# Editing a nanobody against a Bacteroidaceae lipocalin family protein

The binder covers a surface of strands and adjoining loops, rich in tyrosines and acidic side chains, on a lipocalin family protein from Bacteroidaceae. All structures and outcomes here are computed, not measured, with each effect judged at the predicted interface.

Target sequence (possibly one domain of the protein): MLVCLLALSAGFVSCSDDEEGFDTRLLIGRWELVSYEGYYYTPDGERIPYEEPVYGEYAEFFEDGTVYFDGDNGTWNASGNRLIVNGTEASGAFTVASLTSTELILEVSGRDEYGEYFDRTIFHRVE

Starting nanobody: DVQLQASGGGSVQAGGSLRLSCVASQNIFEYGLMGWYRQVPGSQRERVALIIGGRIRYAGSVEGRFTISRDNAKNSIYLQMNNLKPEDSAVYYCRAIGDDDYWGQGTQVTVSS

Predicted complex (target, then binder):
């Protein structure tokens, strides 16, 4: 998606992609998985939030495009604000909702046989 | 009031398999968060495998070896544990969250080398 921003009275058009990238250099390193959170829907359509703390699980992202999850190796790449992971059970395309020097938040949404869902995975950088 | 009953634990040699079962007294497994946790004495109870709505998440240490499943007709969830290792030894607990947070009593799994 492109967003065009400029002074319309002059007839200028400047477009930018609505989907901003993230700094992949900040992704590199070791991250501790600290929680899953999100929502699920009951068969009656009620939205139920959840938060599930996690302990002792780590991910490590490497410059060469490899990623390591506790005993599982795969590949990663970036496309816009999406982090694409292959070769692990967690394969998929994730939205990078936050990436700082200390925090990484990945999000995914979709629909399954129980309704719409939204999942957030929160990591903290290891030292 | 919902009761969860876990069973299927036991002793097995490394490389072996076990299947755990958790039966609910009511139909609690149709939605919500449910799954299996394990605990060794002196440690925090750790997640093993969760079903969240229709999605499944495994702890990295068991991925590829354990399979969680659900049978709503029997009000049950299961944990198939293959290629067991001594570090899988623990008390295993089933859990279900719906309107309330329900835990089963534990079932001991012991894997000898």
């Amino acid at each position: 998606m492109l967003v065009c921003l400029l002074a319309l009275s002059a007839g200028f058009v400047s477009c930018s992609d609505d989907e901003e990238g993230f700094d992949t250099r900040l992704l590199i390193g070791r991250w501790e998985l600290v929680s899953y959170e999100g929502y699920y829907y009951t068969p009656d359509g009620e939205r139920i939030p959840y938060e599930e703390p996690v302990y002792g699980e780590y991910a490590e992202f490497f410059e060469d495009g490899t990623v390591y999850f506790d005993g599982d190796n795969g590949t990663w790449n970036a496309s816009g604000n999406r982090l694409i992971v292959n070769g692990t059970e967690a394969s998929g395309a994730f939205t990078v909702a936050s990436l700082t020097s200390t925090e990484l938040i990945l999000e995914v949404s979709g629909r399954d046989e129980y309704g719409e869902y939204f999942d957030r995975t929160i990591f903290h950088r290891v030292e | 009031d919902v009761q969860l009953q876990a069973s299927g634990g036991g002793s097995v040699q490394a490389g072996g398999s076990l299947r755990l079962s958790c039966v609910a007294s009511q139909n609690i497994f149709e939605y919500g968060l449910m799954g299996w946790y394990r605990q060794v004495p002196g440690s925090q109870r750790e997640r093993v495998a969760l079903i969240i709505g229709g999605r499944i998440r495994y702890a990295g240490s068991v991925e590829g070896r354990f399979t969680i499943s659900r049978d709503n007709a029997k009000n049950s969830i299961y944990l198939q544990m293959n290629n067991l290792k001594p570090e899988d030894s623990a008390v295993y607990y089933c859990r279900a969250i719906g309107d309330d947070d329900y835990w089963g009593q534990g079932t001991q799994v012991t894997v000898s080398s």

Numbering is sequential along each chain, not by an antibody scheme. Residues belong to the binder unless marked as the target's. Each mutant is built on and compared with the working design, the best so far.

## 1. L50A, R55T, Y58T

With these three CDR2 edits, computed binding goes down sharply. R55 forms salt bridges with target D112 and D119 and lies against target Y117, while L50 and Y58 only graze the surface. The mutant has no reliable pose. Losing the arginine is a plausible cause, though not isolated here.

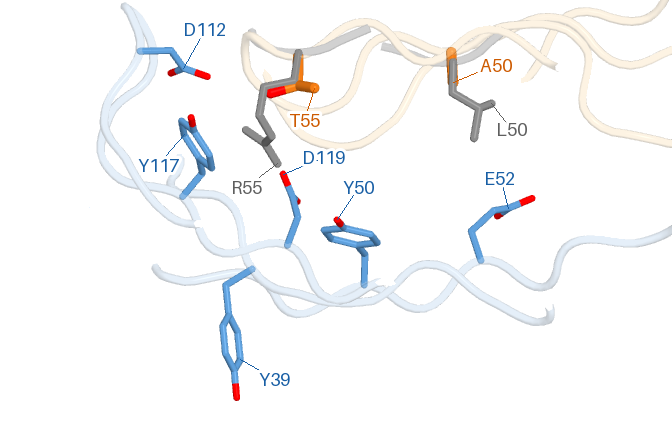
R55T and L50A laid onto the earlier pose near target E52, D112 and D119, with old side chains gray, new ones orange and target residues blue. Here and below, any dashes link polar atoms that lie close in one sampled model; only those that persist from model to model count as bonds in the text.

## 2. E30M, L33I

This CDR1 pair underperforms badly in silico. E30 only brushes target Y114, whereas L33 rests on target Y50. Isoleucine's earlier branch may fit there poorly, but the mutant cannot be placed confidently and neither edit is tested alone.

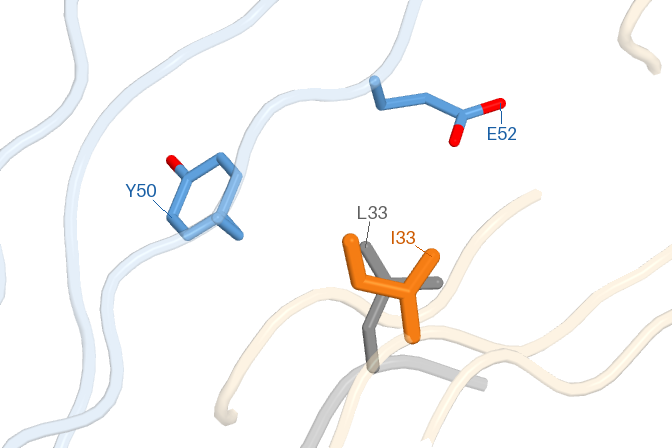
L33I with target Y50 and E52.

## 3. G32V

The predicted effect of G32V is negative. This CDR1 glycine hardly reaches target Y40. Valine packs against target Y40, I48 and Y50, and other contacts form, but neighbouring Y31 loses target T42 and P43. The new packing may cost more than it gains.

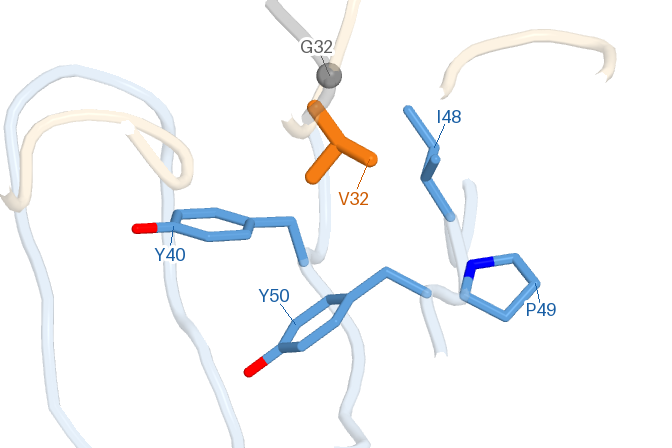
G32V with target Y40, I48 and Y50.

## 4. R55V

R55V is predicted to bind more weakly. Valine has neither the charge nor the reach to pair with target D112 and D119, and no dependable pose emerges. This single edit suggests that the arginine anchors CDR2.

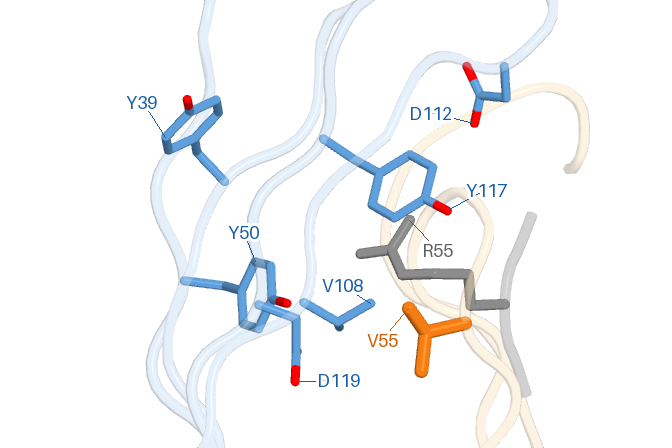
R55V with target D112, Y117 and D119.

## 5. E30T, R55H

Computed binding drops steeply with E30T and R55H, and the pose is uncertain. Histidine, shorter and mostly neutral, is probably a poor partner for the two target aspartates, although the CDR1 edit may contribute.

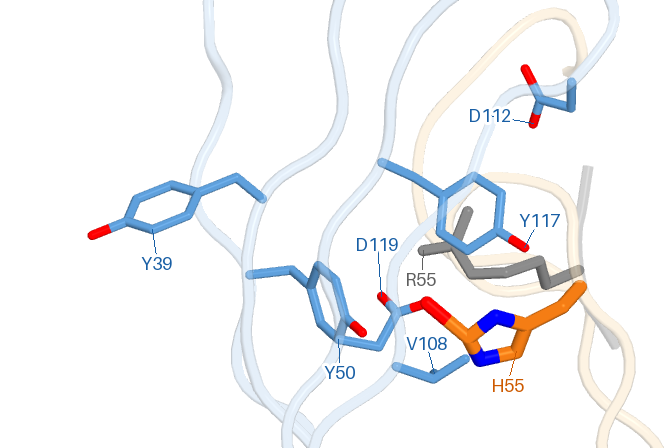
R55H with target D112, Y117 and D119.

## 6. I97L

I97L leaves computed binding essentially unchanged. Both side chains at this CDR3 position merely skim target Y40. G98 gains a backbone hydrogen bond to that tyrosine without evident benefit, and the edit is not kept.

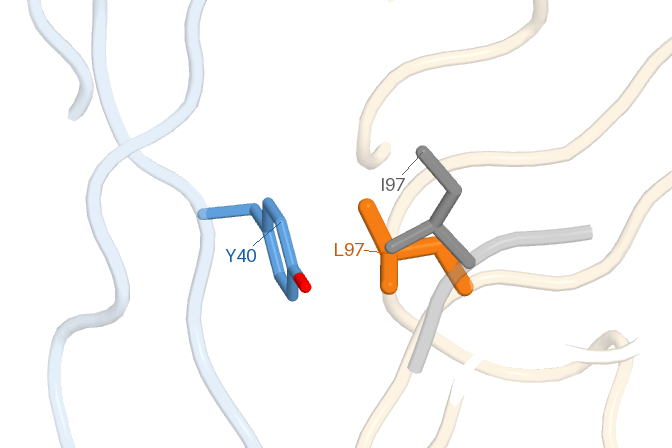
I97L with target Y40.

## 7. E30D, Y58N, A59D

The predicted effect is strongly negative. All three original residues are marginal contacts, with Y58 and A59 near target E57, and the mutant has no trustworthy pose. An added carboxylate might be repelled there, but the contacts do not settle the cause.

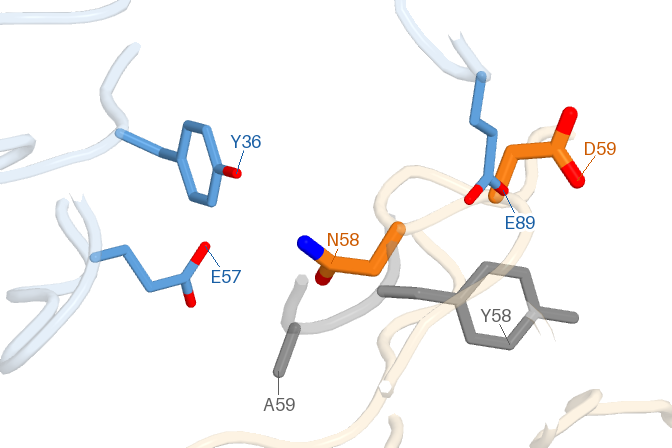
A59D and Y58N laid onto the earlier pose near target Y36, E57 and E89.

## 8. I52G

I52G is predicted to bind far more weakly. In CDR2, I52 packs against target Y50. Glycine removes that side chain and may loosen the loop, and the placement becomes unreliable. A hydrophobic group seems needed here.

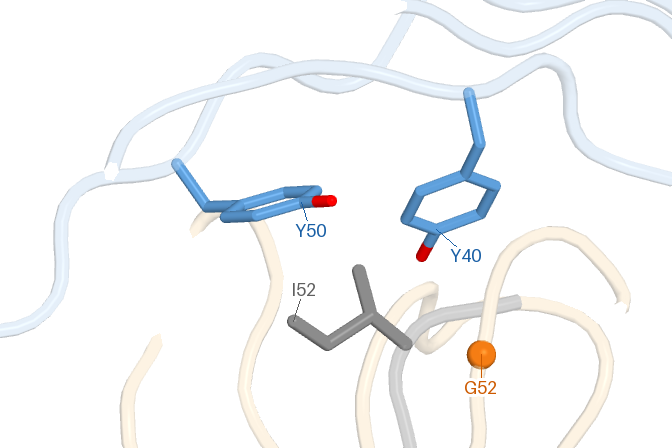
I52G with target Y40 and Y50.

## 9. L50I, R55K, I97V

Although conservative, these edits send computed binding far down. No convincing pose remains. L50 and I97 have little contact to lose, so suspicion falls on R55K: lysine keeps the charge but lacks the broad guanidinium group that can span two aspartates.

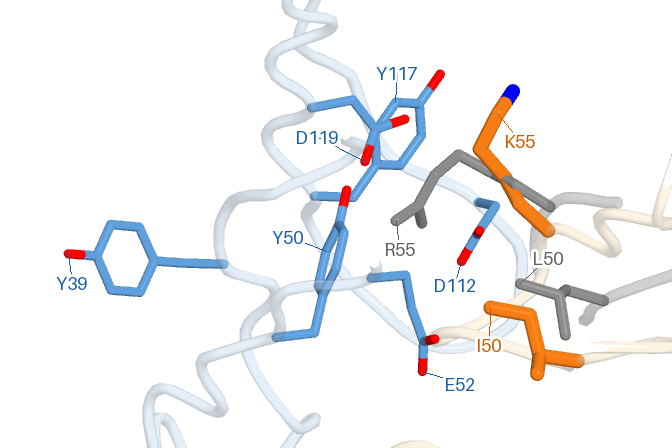
R55K and L50I with target E52, D112 and D119.

## 10. R55F

R55F underperforms by a wide margin in silico. A phenyl ring could in principle lie against target Y117, but it cannot replace the salt bridges, and the pose is unresolved. Bulk alone appears insufficient.

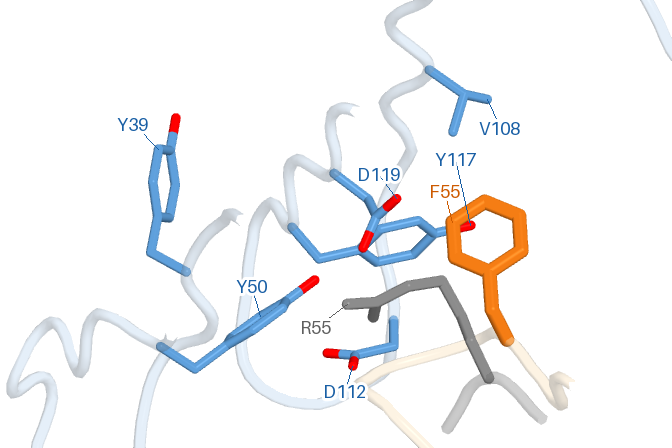
R55F with target D112, Y117 and D119.

## 11. G53R

Computed binding goes down with G53R. This CDR2 glycine sits at the fringe of target D112 and Y114. Arginine would complement the local charge, yet the mutant finds no secure placement, perhaps because the side chain is too long.

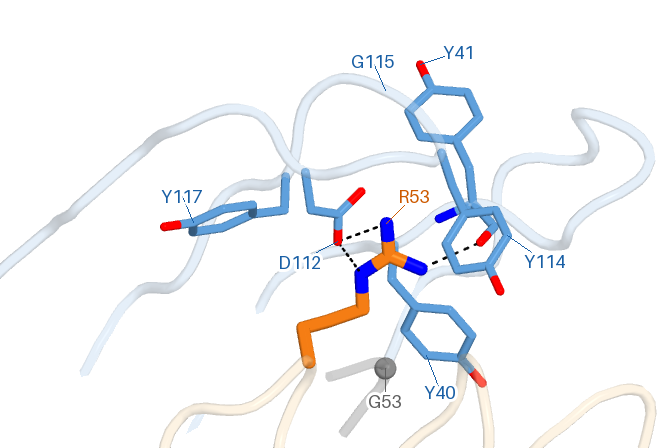
G53R with target Y40, D112 and Y114.

## 12. Y31E, G54A, Y58M

This mutant is predicted to bind more weakly. E31 keeps contact with target T42 but loses target P43 and brings its charge near target E46, a likely penalty. In CDR2, A54 trades a backbone hydrogen bond to target D112 for packing on target residues 112–114, while M58 stays peripheral. The individual effects cannot be separated.

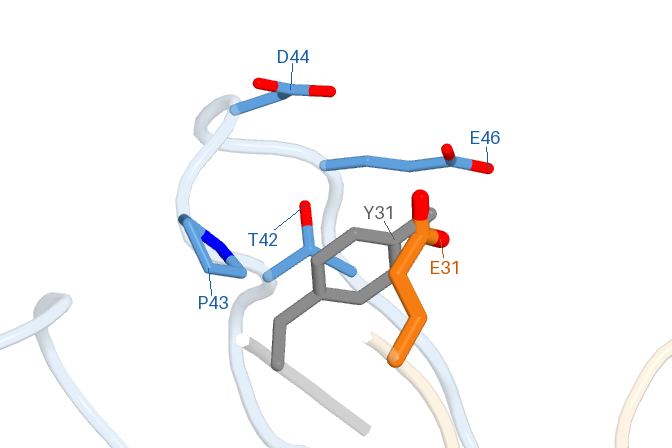
Y31E with target T42, P43 and E46.

## 13. L50Y

L50Y has a large negative predicted effect. Leucine only just reaches target E52, and the tyrosine mutant has no credible pose. The ring may be too bulky for this position.

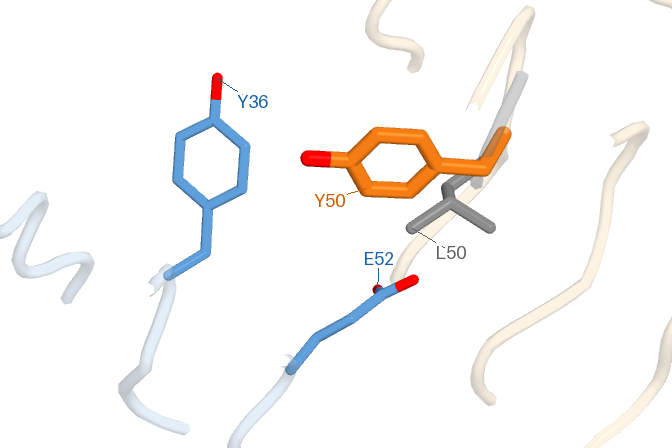
L50Y with target Y36 and E52.

## 14. L50N, R95Y, I97R

The mutant performs about like the working design in silico and is not kept. In CDR3, R95Y removes a salt bridge to target E52, and R97 barely meets target E51. N50 now hydrogen-bonds to target E52. The pose shifts, with Y31 leaving target T42 and P43 for a backbone hydrogen bond to target Y40. Gains and losses may cancel.

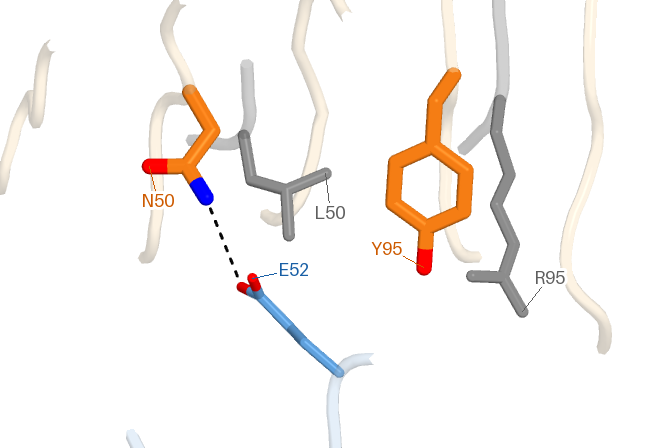
R95Y and L50N with target E52.

## 15. L50I, G53N

Computed binding goes up, and both edits enter the working design. I50 remains marginal at target E52. N53 packs among target Y40, Y41 and Y114, hydrogen-bonds to the backbone of target Y41, and bonds through its own backbone to target Y114. Y31 and L33 gain tyrosine contacts, while G54 loses its bond to target D112. The compact amide is the likelier source of the gain, though it is not tested alone.

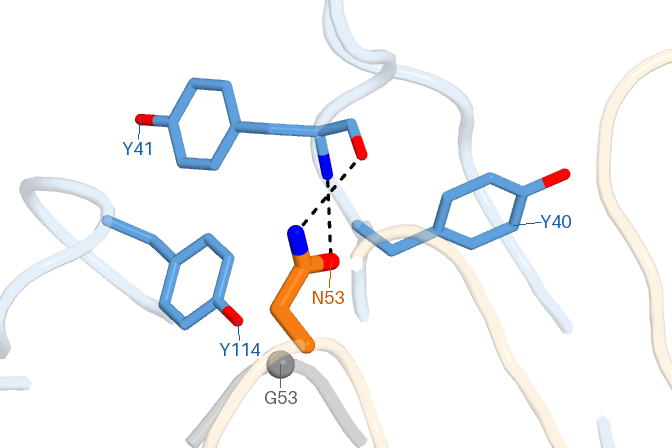
G53N with target Y40, Y41 and Y114.

## 16. N53V, I97V, G98W

This combination is predicted to bind much more weakly. Valine cannot make the side-chain hydrogen bond of N53, and tryptophan adds bulk where CDR3 grazes target Y40. Either could matter, and the pose is too uncertain to tell.

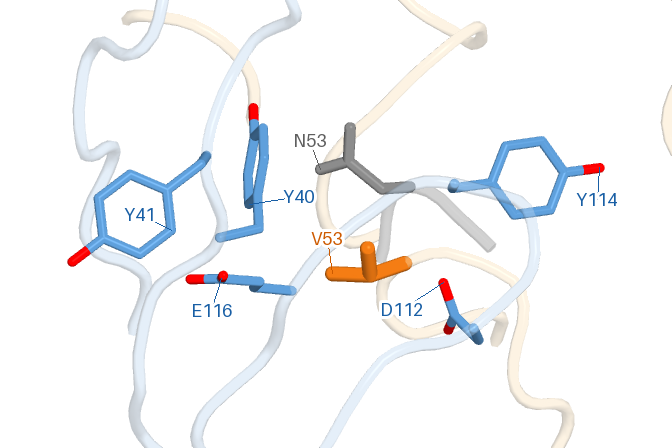
N53V with target Y40, Y41 and Y114.

## 17. I52L, G54D, R95F

The mutant outperforms the working design in silico, so all three edits carry forward. L52 preserves packing on target Y40 and Y50. D54 lies against target D112 and E113 despite their like charge, and hydrogen-bonds to the backbone of the latter. F95 gives up the salt bridge to target E52 and rests on target P53.

The pose shifts: framework Y37 gains target P53 and Y55, while CDR1 loses some contacts. Aromatic packing around the proline may offset the charge penalties, but no single edit can be credited.

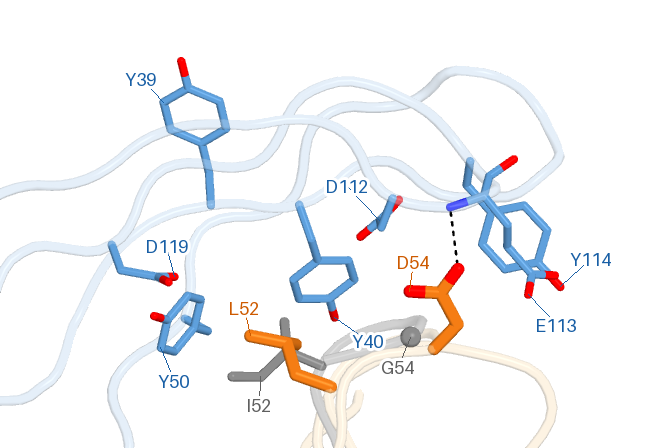
I52L and G54D with target Y40, Y50, D112 and E113.

## 18. I97Q

The predicted effect of I97Q is positive, and it joins the working design. Isoleucine scarcely contacts target E51, whereas glutamine hydrogen-bonds to its backbone. That bond apparently outweighs the loss of L33 packing on target Y50.

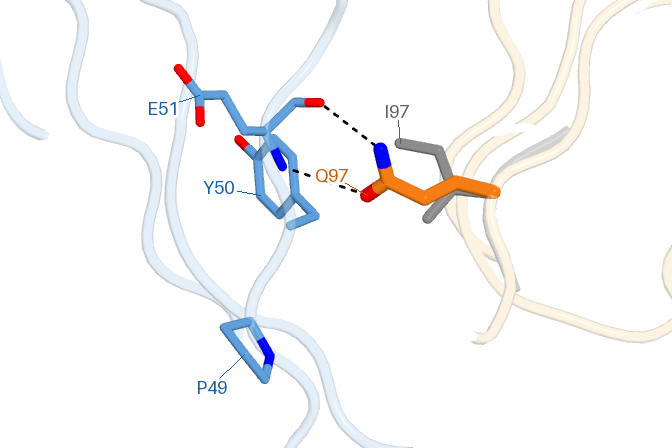
I97Q with target P49, Y50 and E51.

## 19. N53L, R55P

Computed binding falls heavily, and the pose is no longer dependable. Leucine cannot reproduce the N53 hydrogen bonds to target D112 and the backbone of target Y41. Proline removes the salt bridge to target D119 and constrains CDR2. Both edits plausibly contribute.

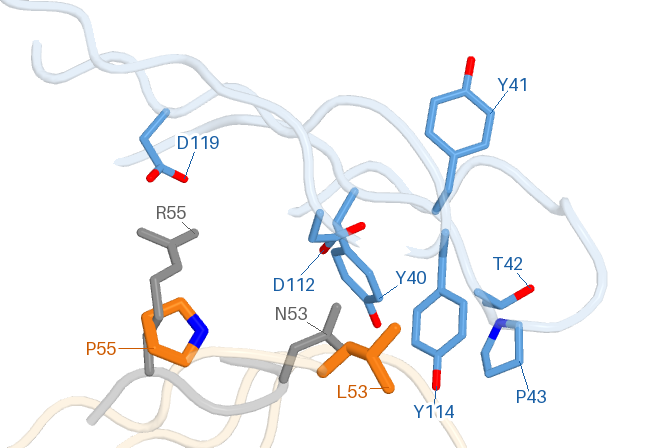
N53L and R55P with target Y41, D112, Y114 and D119.

## The final design

The best design is mutant 18, carrying L50I, I52L, G53N, G54D, R95F and I97Q. It has a confidently modelled interface and is predicted to bind far more tightly than the starting nanobody.

Final sequence: DVQLQASGGGSVQAGGSLRLSCVASQNIFEYGLMGWYRQVPGSQRERVAIILNDRIRYAGSVEGRFTISRDNAKNSIYLQMNNLKPEDSAVYYCFAQGDDDYWGQGTQVTVSS

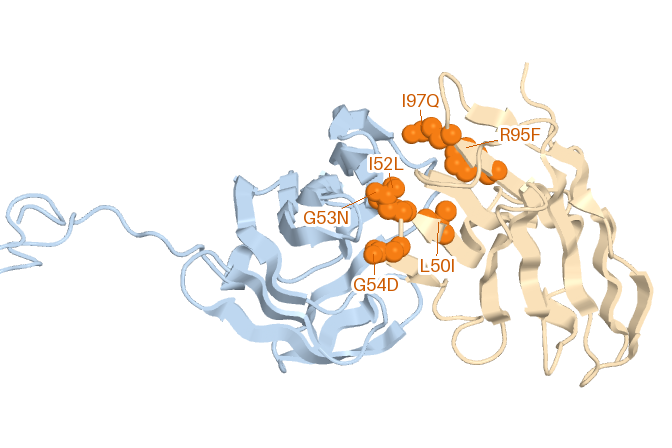
The whole final complex, with the target pale blue, the binder pale orange and side chains that differ from the start as orange spheres.

## What this target wants

The predictions favor an interface centred on CDR2: arginine at 55 for target D119 and Y117, a compact hydrogen-bonding asparagine at 53 among target Y40, Y41 and Y114, and leucine or isoleucine at 52 against target Y40 and Y50. Glutamine at 97 supplies a bond to the backbone of target E51.

Around these, Y31 covers target T42 and P43, while Y37, F95 and W103 gather on target P53. R47, R57 and R70 pair with target carboxylates. Support for I50, D54 and F95 comes only from combined edits.

The predictions argue against replacing R55, stripping the side chain from 52, or placing valine at 32, tyrosine at 50 or arginine at 53. Hydrophobic replacements of N53 also fare badly, though only in combinations. Even on this acidic surface, shape and hydrogen bonding appear to matter alongside charge.